Target, DNA starvation/stationary phase protection protein from Micromonosporaceae: MATINSVLEPDARDVTAAALQQTLVDLIDLGLVAKQAHWTVTGPRFRSLHQQLDEVVDTARVHADTIAERCAAIGVAPNGLAATVAHLSRVPQPPSGWENDDDVVSFFTDAYARVIAGLRERVTEVGYTDPVSQDLLIAVTADLEKQYWMFQAERR

Starting binder, a 72-residue minibinder: SRRRRREIYMLLVRAFREAAIKLRALQRILEKLEEDGGSDDDSDKIRKLRRIIRKVEERMRELERLIREAEQ

Modelled complex:
């Protein structure tokens, strides 16, 4: 039976994998809530938000793949299954139905603040265990902080 | 349904066990830093790591609460 050997000592592996796994779950769910809002946003800013939300989806999916593959590379199977995301994601959930543009901007501003706060905690944790994985988490954080600024700039 | 509640329960129990493994790993890392510590830089690392450990403990208490809710 083939196994994936870890380049990290067991304690470092366990801390690093937990950080990667929570990041994966949050990125998958961010993509899901962004795609939902992409379909349901209404109002004067429809066209710009419709396009901006797909940029969120693209960013979240690229980073989710990178984070999942890093988890596998350190010898821990990542879990992106729908039930896992539904129950363990820390991303806020939007209401169902049509959403006006002001509510979408407010929702994503708050959602990004929460996701980024969690990411920054995990960047610190992984700094004790694996600088290679820390670098990947820093890249995710930088991209999301850029998008956070963009949502804040749209808030009235 | 009972089937969906059991699935939620099992996911939460797994998350709790994984958090416990992480906590023990962080505690061992802290012990090593405390044994080797003697500089101001190490003191900052120790303080930050203690804060991280407290946050993991808070998360584990939240997971315990969710597990009890899923049992009902």
């Amino acid at each position: 039976m083939a196994t994936i050997n870890s380049v990290l000592e067991p304690d470092a592996r366990d801390v690093t994998a937990a950080a990667l796994q929570q990041t994966l779950v949050d990125l998958i769910d961010l993509g899901l809530v962004a795609k939902q809002a992409h379909w349901t946003v209404t109002g004067p800013r429809f066209r710009s938000l419709h396009q901006q939300l797909d940029e969120v989806v693209d960013t979240a999916r690229v980073h989710a793949d990178t984070i999942a593959e890093r988890c596998a590379a350190i010898g821990v199977a990542p879990n992106g299954l729908a039930a896992t995301v539904a129950h363990l994601s820390r991303v806020p959930q939007p209401p169902s139905g049509w959403e006006n543009d002001d509510d979408v901007v407010s929702f994503f501003t708050d959602a990004y603040a929460r996701v980024i706060a969690g990411l920054r905690e995990r960047v610190t944790e992984v700094g004790y265990t694996d600088p290679v994985s820390q670098d990947l988490l820093i890249a995710v954080t930088a991209d999301l902080e850029k998008q956070y600024w963009m949502f804040q700039a749209e808030r009235r | 349904s009972r089937r969906r509640r059991r699935e939620i329960y099992m996911l939460l129990v797994r998350a709790f066990r994984e958090a416990a493994i992480k906590l023990r790993a962080l505690q061992r890392i802290l012990e090593k830093l405390e044994e080797d510590g003697g500089s101001d830089d190490d003191s900052d690392k120790i303080r930050k790591l203690r804060r991280i450990i407290r946050k993991v403990e808070e998360r584990m208490r939240e997971l315990e609460r969710l597990i009890r809710e899923a049992e009902q």

The site is largely helical. Binder helix 1 runs past target D11, D14, V15 and A18 and reaches a patch formed by A83, T84, H87 and L88. Binder helix 2 faces target E121, T124, E125 and Y128, and approaches R90 in a loop. All structures, and all judgments of whether binding rises, falls or holds, are computed rather than measured. Each variant is compared with the baseline, the best design up to that point.

## Variant 1: I52→F

Relative to the starting design, I52→F is predicted to weaken the association with the target. Both side chains at this helix 2 position pack against target T124, E125 and Y128, but the pose shifts with phenylalanine. Binder K48 gains contact with Y128 and K22 with E125, while binder I8, L11 and A15 lose their respective contacts with target H87, A83 and L88. The larger ring may fit only by displacing helix 1.

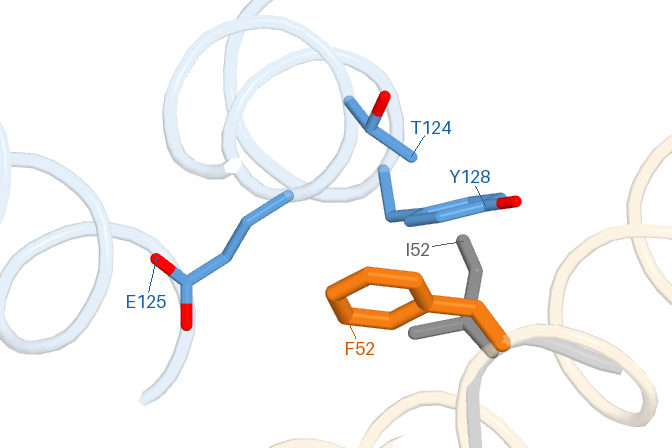
I52→F near target T124, E125 and Y128, with the old binder overlaid on the new pose, the old side chain gray, the new one orange and target residues blue. In every panel, a dashed line is a polar contact in that particular model; only those that persist from model to model count as bonds in the text.

## Variant 2: E18→Q + I21→R

With E18→Q + I21→R installed in helix 1, the design is expected to prove a superior binder. Binder E18 has no stable target contact, whereas Q18 packs against target A18. R21 lies against target D14, as I21 does. Removing a negative charge and adding a positive one plausibly suits this acidic region, although no new salt bridge appears and neither mutation is tested alone. Both enter the baseline.

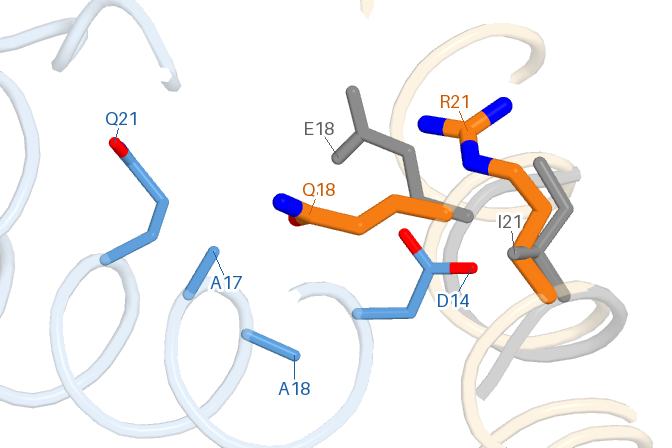
E18→Q + I21→R beside target D14, A17, A18 and Q21.

## Variant 3: K45→A

Against the updated baseline, K45→A lowers predicted affinity. Binder K45, in helix 2, packs against target Y128 and makes a backbone hydrogen bond with it. Alanine keeps the packing but loses the bond, suggesting that the long, polar lysine helps secure this end of the interface.

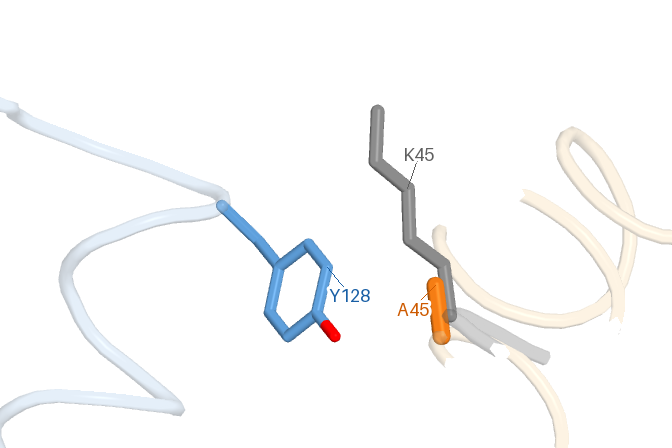
K45→A next to target Y128.

## Variant 4: L33→E + R59→N

In comparison to the baseline, the binder carrying L33→E + R59→N shows a loss of computed affinity. Binder L33 packs against target Y128, but E33 finds no lasting partner, and the K45 hydrogen bond to Y128 disappears. In helix 2, N59 replaces a like-charge contact with target R90 by a hydrogen bond. Lost hydrophobic packing may outweigh that apparent benefit, but the two effects are not separated.

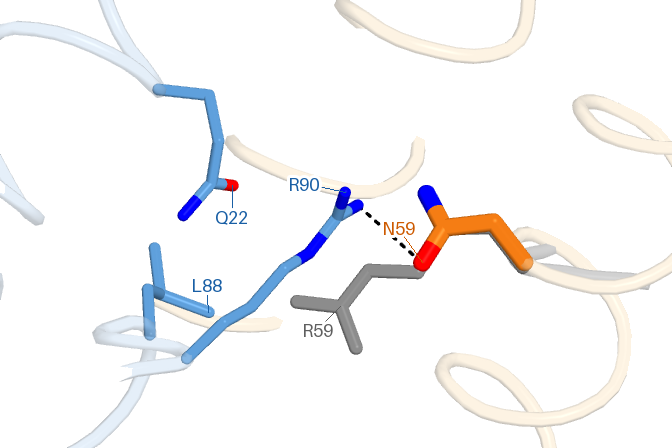
R59→N with target Q22, L88 and R90.

## Variant 5: K22→A

K22→A strengthens the modelled association relative to the baseline. Binder K22, in helix 1, packs against target V15 and A18 and forms a salt bridge with E125; alanine only grazes D14, V15 and A18. The contacts do not explain the gain. Alanine favors helices and might relieve crowding, which could be worth more than the salt bridge. The mutation is carried forward.

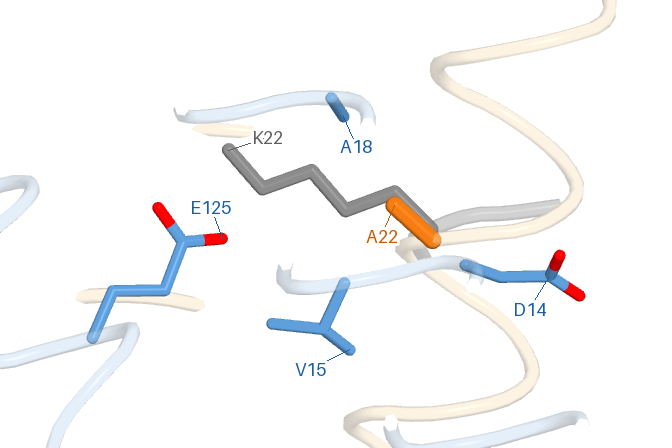
K22→A among target D14, V15, A18 and E125.

## Variant 6: I8→T + I52→F

With I8→T + I52→F installed, the design is predicted to be a markedly inferior binder. T8 keeps the packing of I8 against target H87. Binder I52 contacts target T124 and E125 in this baseline, and F52 adds Y128. Binder K55 gains packing against target E121, but K45 loses its hydrogen bond to Y128. This variant alone cannot assign the loss to either mutation.

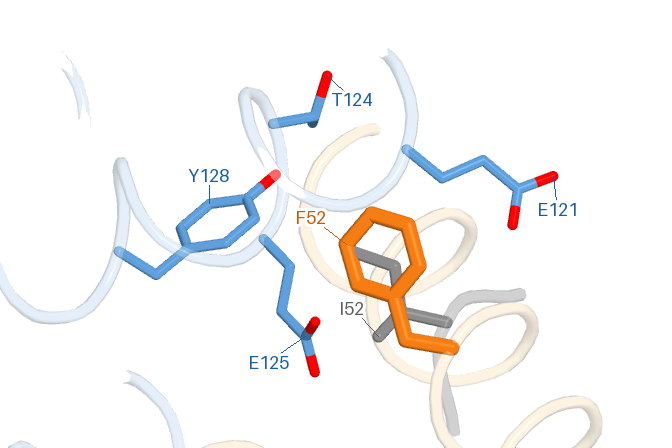
I52→F, in the variant that also carries I8→T, with target E121, T124, E125 and Y128.

## Variant 7: I52→F

On the same baseline, I52→F alone sharply lowers predicted affinity. The changes in helix 2 repeat: F52 reaches target Y128, K55 packs against target E121, and the K45 hydrogen bond is lost. Phenylalanine is therefore sufficient for a large loss without I8→T, probably because its bulk disturbs the fit around Y128.

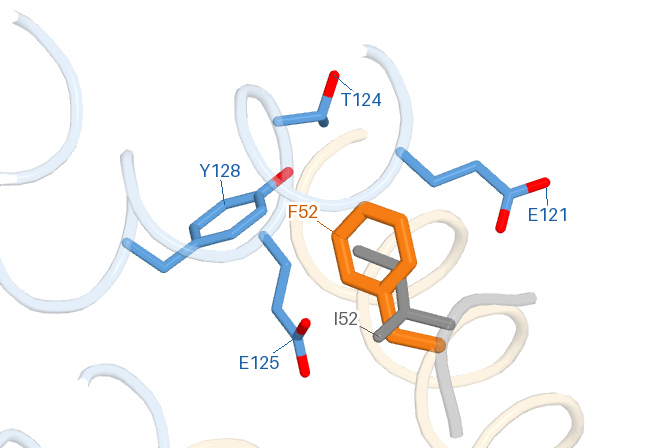
I52→F alone, facing target E121, T124, E125 and Y128.

## Variant 8: A15→S

Compared with the baseline, the binder carrying A15→S shows a predicted loss of affinity. Both residues at this helix 1 position pack against target L88, and binder K55 gains packing against target E121. No lost contact accounts for the result. A hydroxyl may be poorly accommodated against leucine, and serine is also less favorable in a helix.

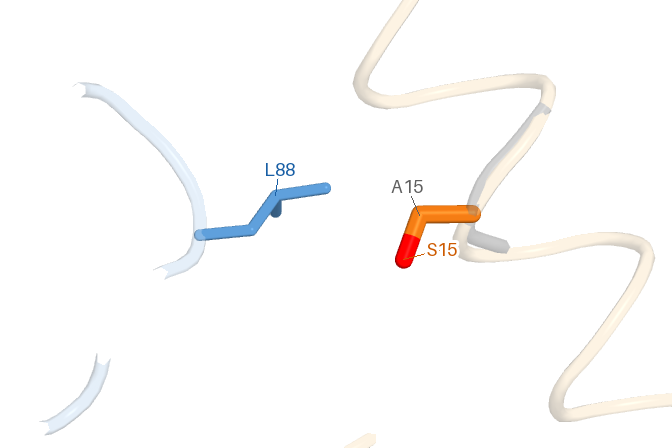
A15→S against target L88.

## Variant 9: L11→I

Relative to the baseline, L11→I is computed to strengthen the association. Binder L11 packs against target A83, H87 and L88; isoleucine keeps these contacts and adds T84. In helix 2, binder L49 gains a backbone hydrogen bond with target Y128. Since the two side chains are isomers, the β-branched shape probably fits this patch better. I11 joins the baseline.

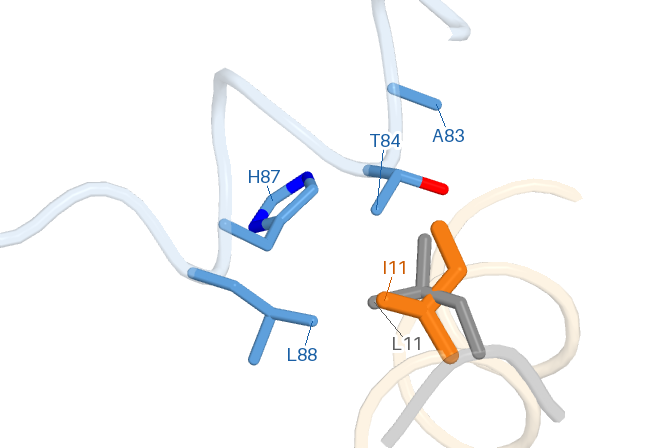
L11→I at the patch formed by target A83, T84, H87 and L88.

## Variant 10: A15→S + I52→F

With A15→S + I52→F installed, the design is expected to be a far poorer binder. S15 still contacts target L88, and F52 contacts target T124, E125 and Y128, as I52 now does. However, Y128 loses its packing with binder L33 and its hydrogen bonds with K45 and L49. Each mutation is unfavorable alone on an earlier baseline, so both may contribute.

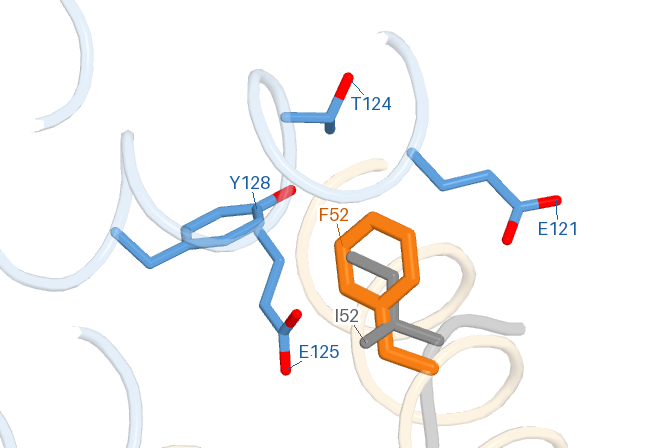
I52→F, in the variant that also carries A15→S, beside target E121, T124, E125 and Y128.

## Variant 11: I52→F

Against the baseline containing I11, I52→F greatly lowers modelled affinity. F52 adds target E121 to the contacts made by isoleucine, but the same L33, K45 and L49 interactions with target Y128 disappear. That disruption therefore does not require S15. The ring appears to extend its own contacts at the expense of its neighbors.

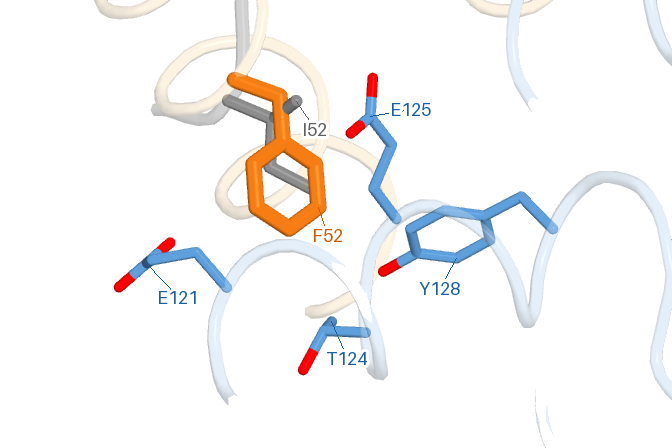
I52→F with target E121, T124, E125 and Y128.

## Variant 12: I11→Y + L26→V

In comparison to the baseline, the binder carrying I11→Y + L26→V shows a large loss of predicted affinity. In the baseline, I11 covers the target patch from A83 to L88, and L26 packs against target V15 and E125. The variant cannot be placed reliably on the target, so its contacts are unknown. Tyrosine could be too bulky or valine too short, and neither is tested separately.

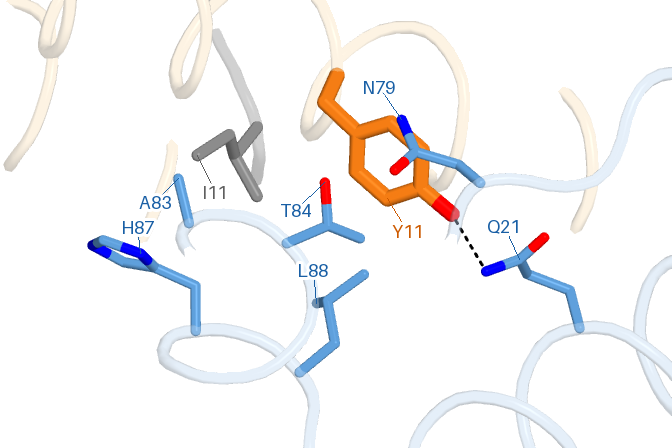
I11→Y in an uncertain pose near target Q21, N79, A83, T84, H87 and L88.

## Variant 13: R59→T

R59→T leaves the predicted association essentially unaltered. Binder R59 places a positive charge near target R90, whereas threonine forms a hydrogen bond with it. The exchange looks favorable, but may matter little if solvent screens the repulsion. This points toward L33→E as the cause of the loss in variant 4, although threonine is not an exact stand-in for asparagine. R59 is retained.

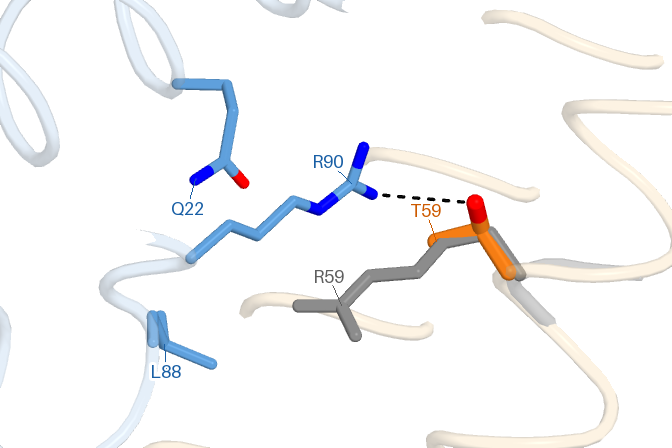
R59→T near target Q22, L88 and R90.

## Variant 14: I29→M

With I29→M installed in helix 1, the design is predicted to prove an inferior binder. Binder I29 makes only glancing contact with target V15 and T129, while methionine packs against Y128 and T129. Meanwhile, Y128 loses its L33 packing and its hydrogen bonds with K45 and L49. The longer side chain probably intrudes on that arrangement.

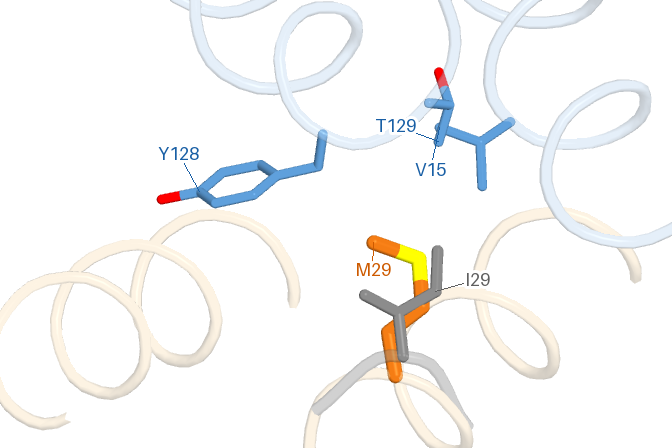
I29→M among target V15, Y128 and T129.

## Variant 15: I8→S

I8→S keeps computed affinity at about the baseline level. Binder I8, early in helix 1, packs against target H87; serine keeps contact and adds a hydrogen bond to the histidine. The polar interaction may compensate for the smaller hydrophobic surface. With no clear gain, I8 stays.

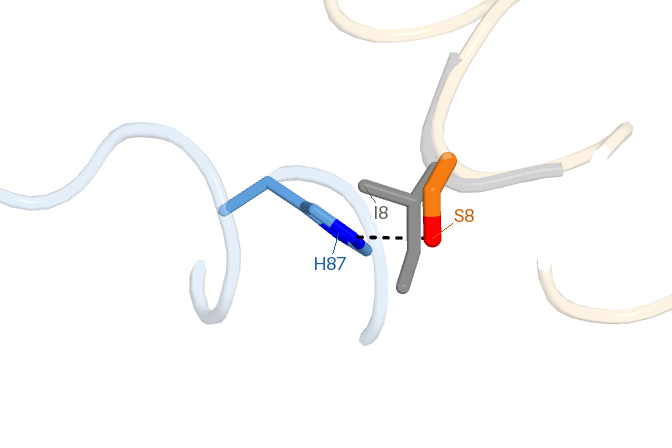
I8→S next to target H87.

## Variant 16: L12→I + K48→F

Compared with the baseline, the binder carrying L12→I + K48→F shows a steep loss of predicted affinity. Binder L12 only brushes target L88, and I12 has no stable contact. In helix 2, K48 lightly contacts target T124 and Y128, whereas F48 packs against T124, E125 and Y128. The L33, K45 and L49 interactions with Y128 again disappear. Crowding by the ring is plausible, though this pair does not isolate it.

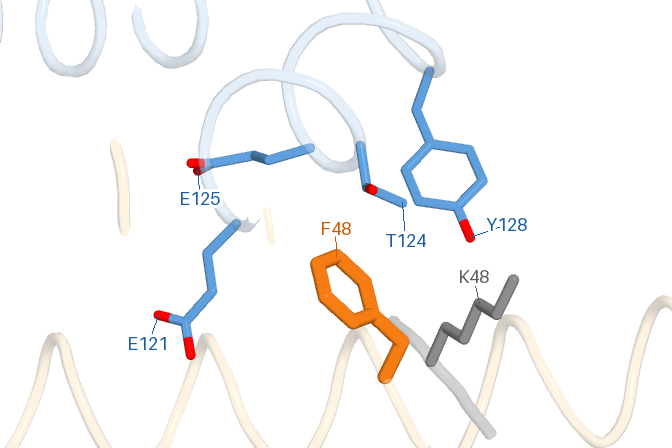
K48→F against target E121, T124, E125 and Y128.

## Variant 17: L12→I

Relative to the baseline, L12→I alone does not appreciably alter the modelled association. The marginal contact with target L88 is lost, as is packing between binder I11 and target T84, with little apparent cost. This implicates K48→F as the main source of the loss in variant 16. L12 is retained.

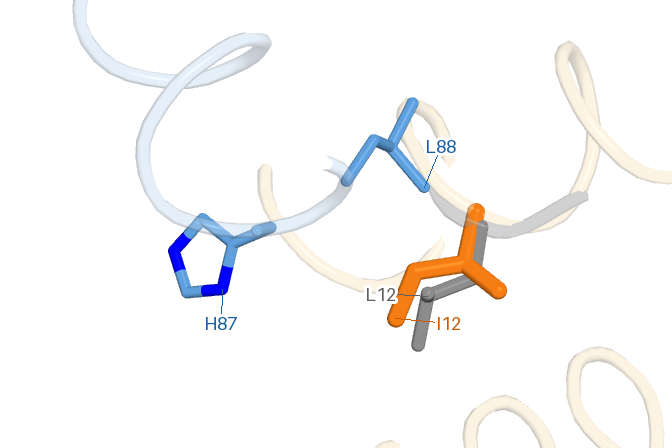
L12→I near target H87 and L88.

## Variant 18: A25→G

With A25→G installed, the design is expected to be a roughly equivalent binder. Binder A25, in helix 1, packs against target D11, while glycine only skims D11 and V15. Binder R51 gains a salt bridge with target E121. Either the methyl group contributes little or the new ion pair offsets its removal. A25 is kept.

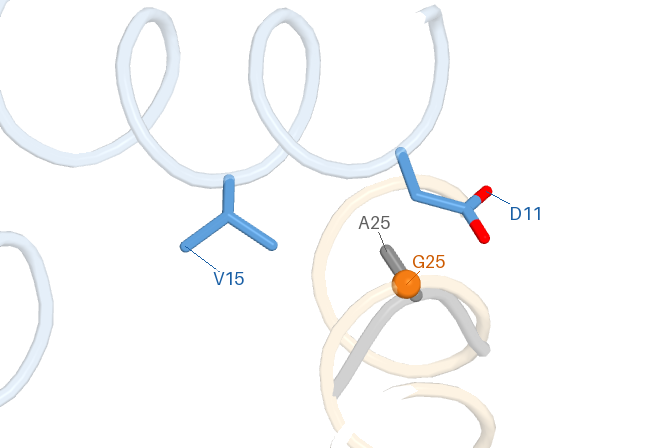
A25→G beside target D11 and V15.

## Final design

The best design combines E18→Q + I21→R + K22→A + L11→I. It is predicted to bind far better than the starting design, and its interface is modelled with confidence.

Final sequence: SRRRRREIYMILVRAFRQAARALRALQRILEKLEEDGGSDDDSDKIRKLRRIIRKVEERMRELERLIREAEQ

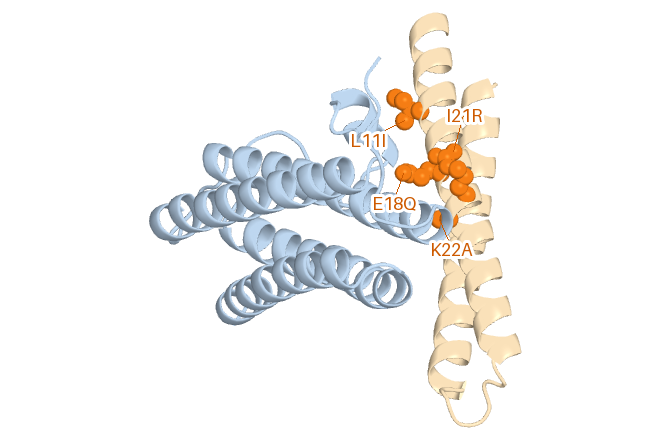
The final complex, with the target pale blue, the binder pale orange and side chains that differ from the start shown as orange spheres.

## What the target asks of a binder

The predictions favor compact nonpolar side chains at the target patch of A83, T84, H87 and L88: isoleucine over leucine at binder position 11, and alanine over serine at 15. Further along helix 1, they favor Q18 and R21 as a pair near target A18 and D14, and alanine over lysine at 22. Binder L26 against target V15 and E125, and the salt bridges from binder R28 to target D11 and from K55 to E121, are present in the final model but are not tested individually.

Around target Y128, the predictions favor aliphatic packing from binder L33, L49 and I52, together with the hydrogen bonds involving K45 and L49. They argue against shortening K45 to alanine and against reaching further into this region with F52, M29 or, probably, F48. E33 and the combination of Y11 with V26 are also disfavored, with less certainty about the cause. Positions 8, 12, 25 and 59 each tolerate a substitution with little predicted change. Overall, the models favor preserving the fit around Y128 over adding contacts with larger side chains.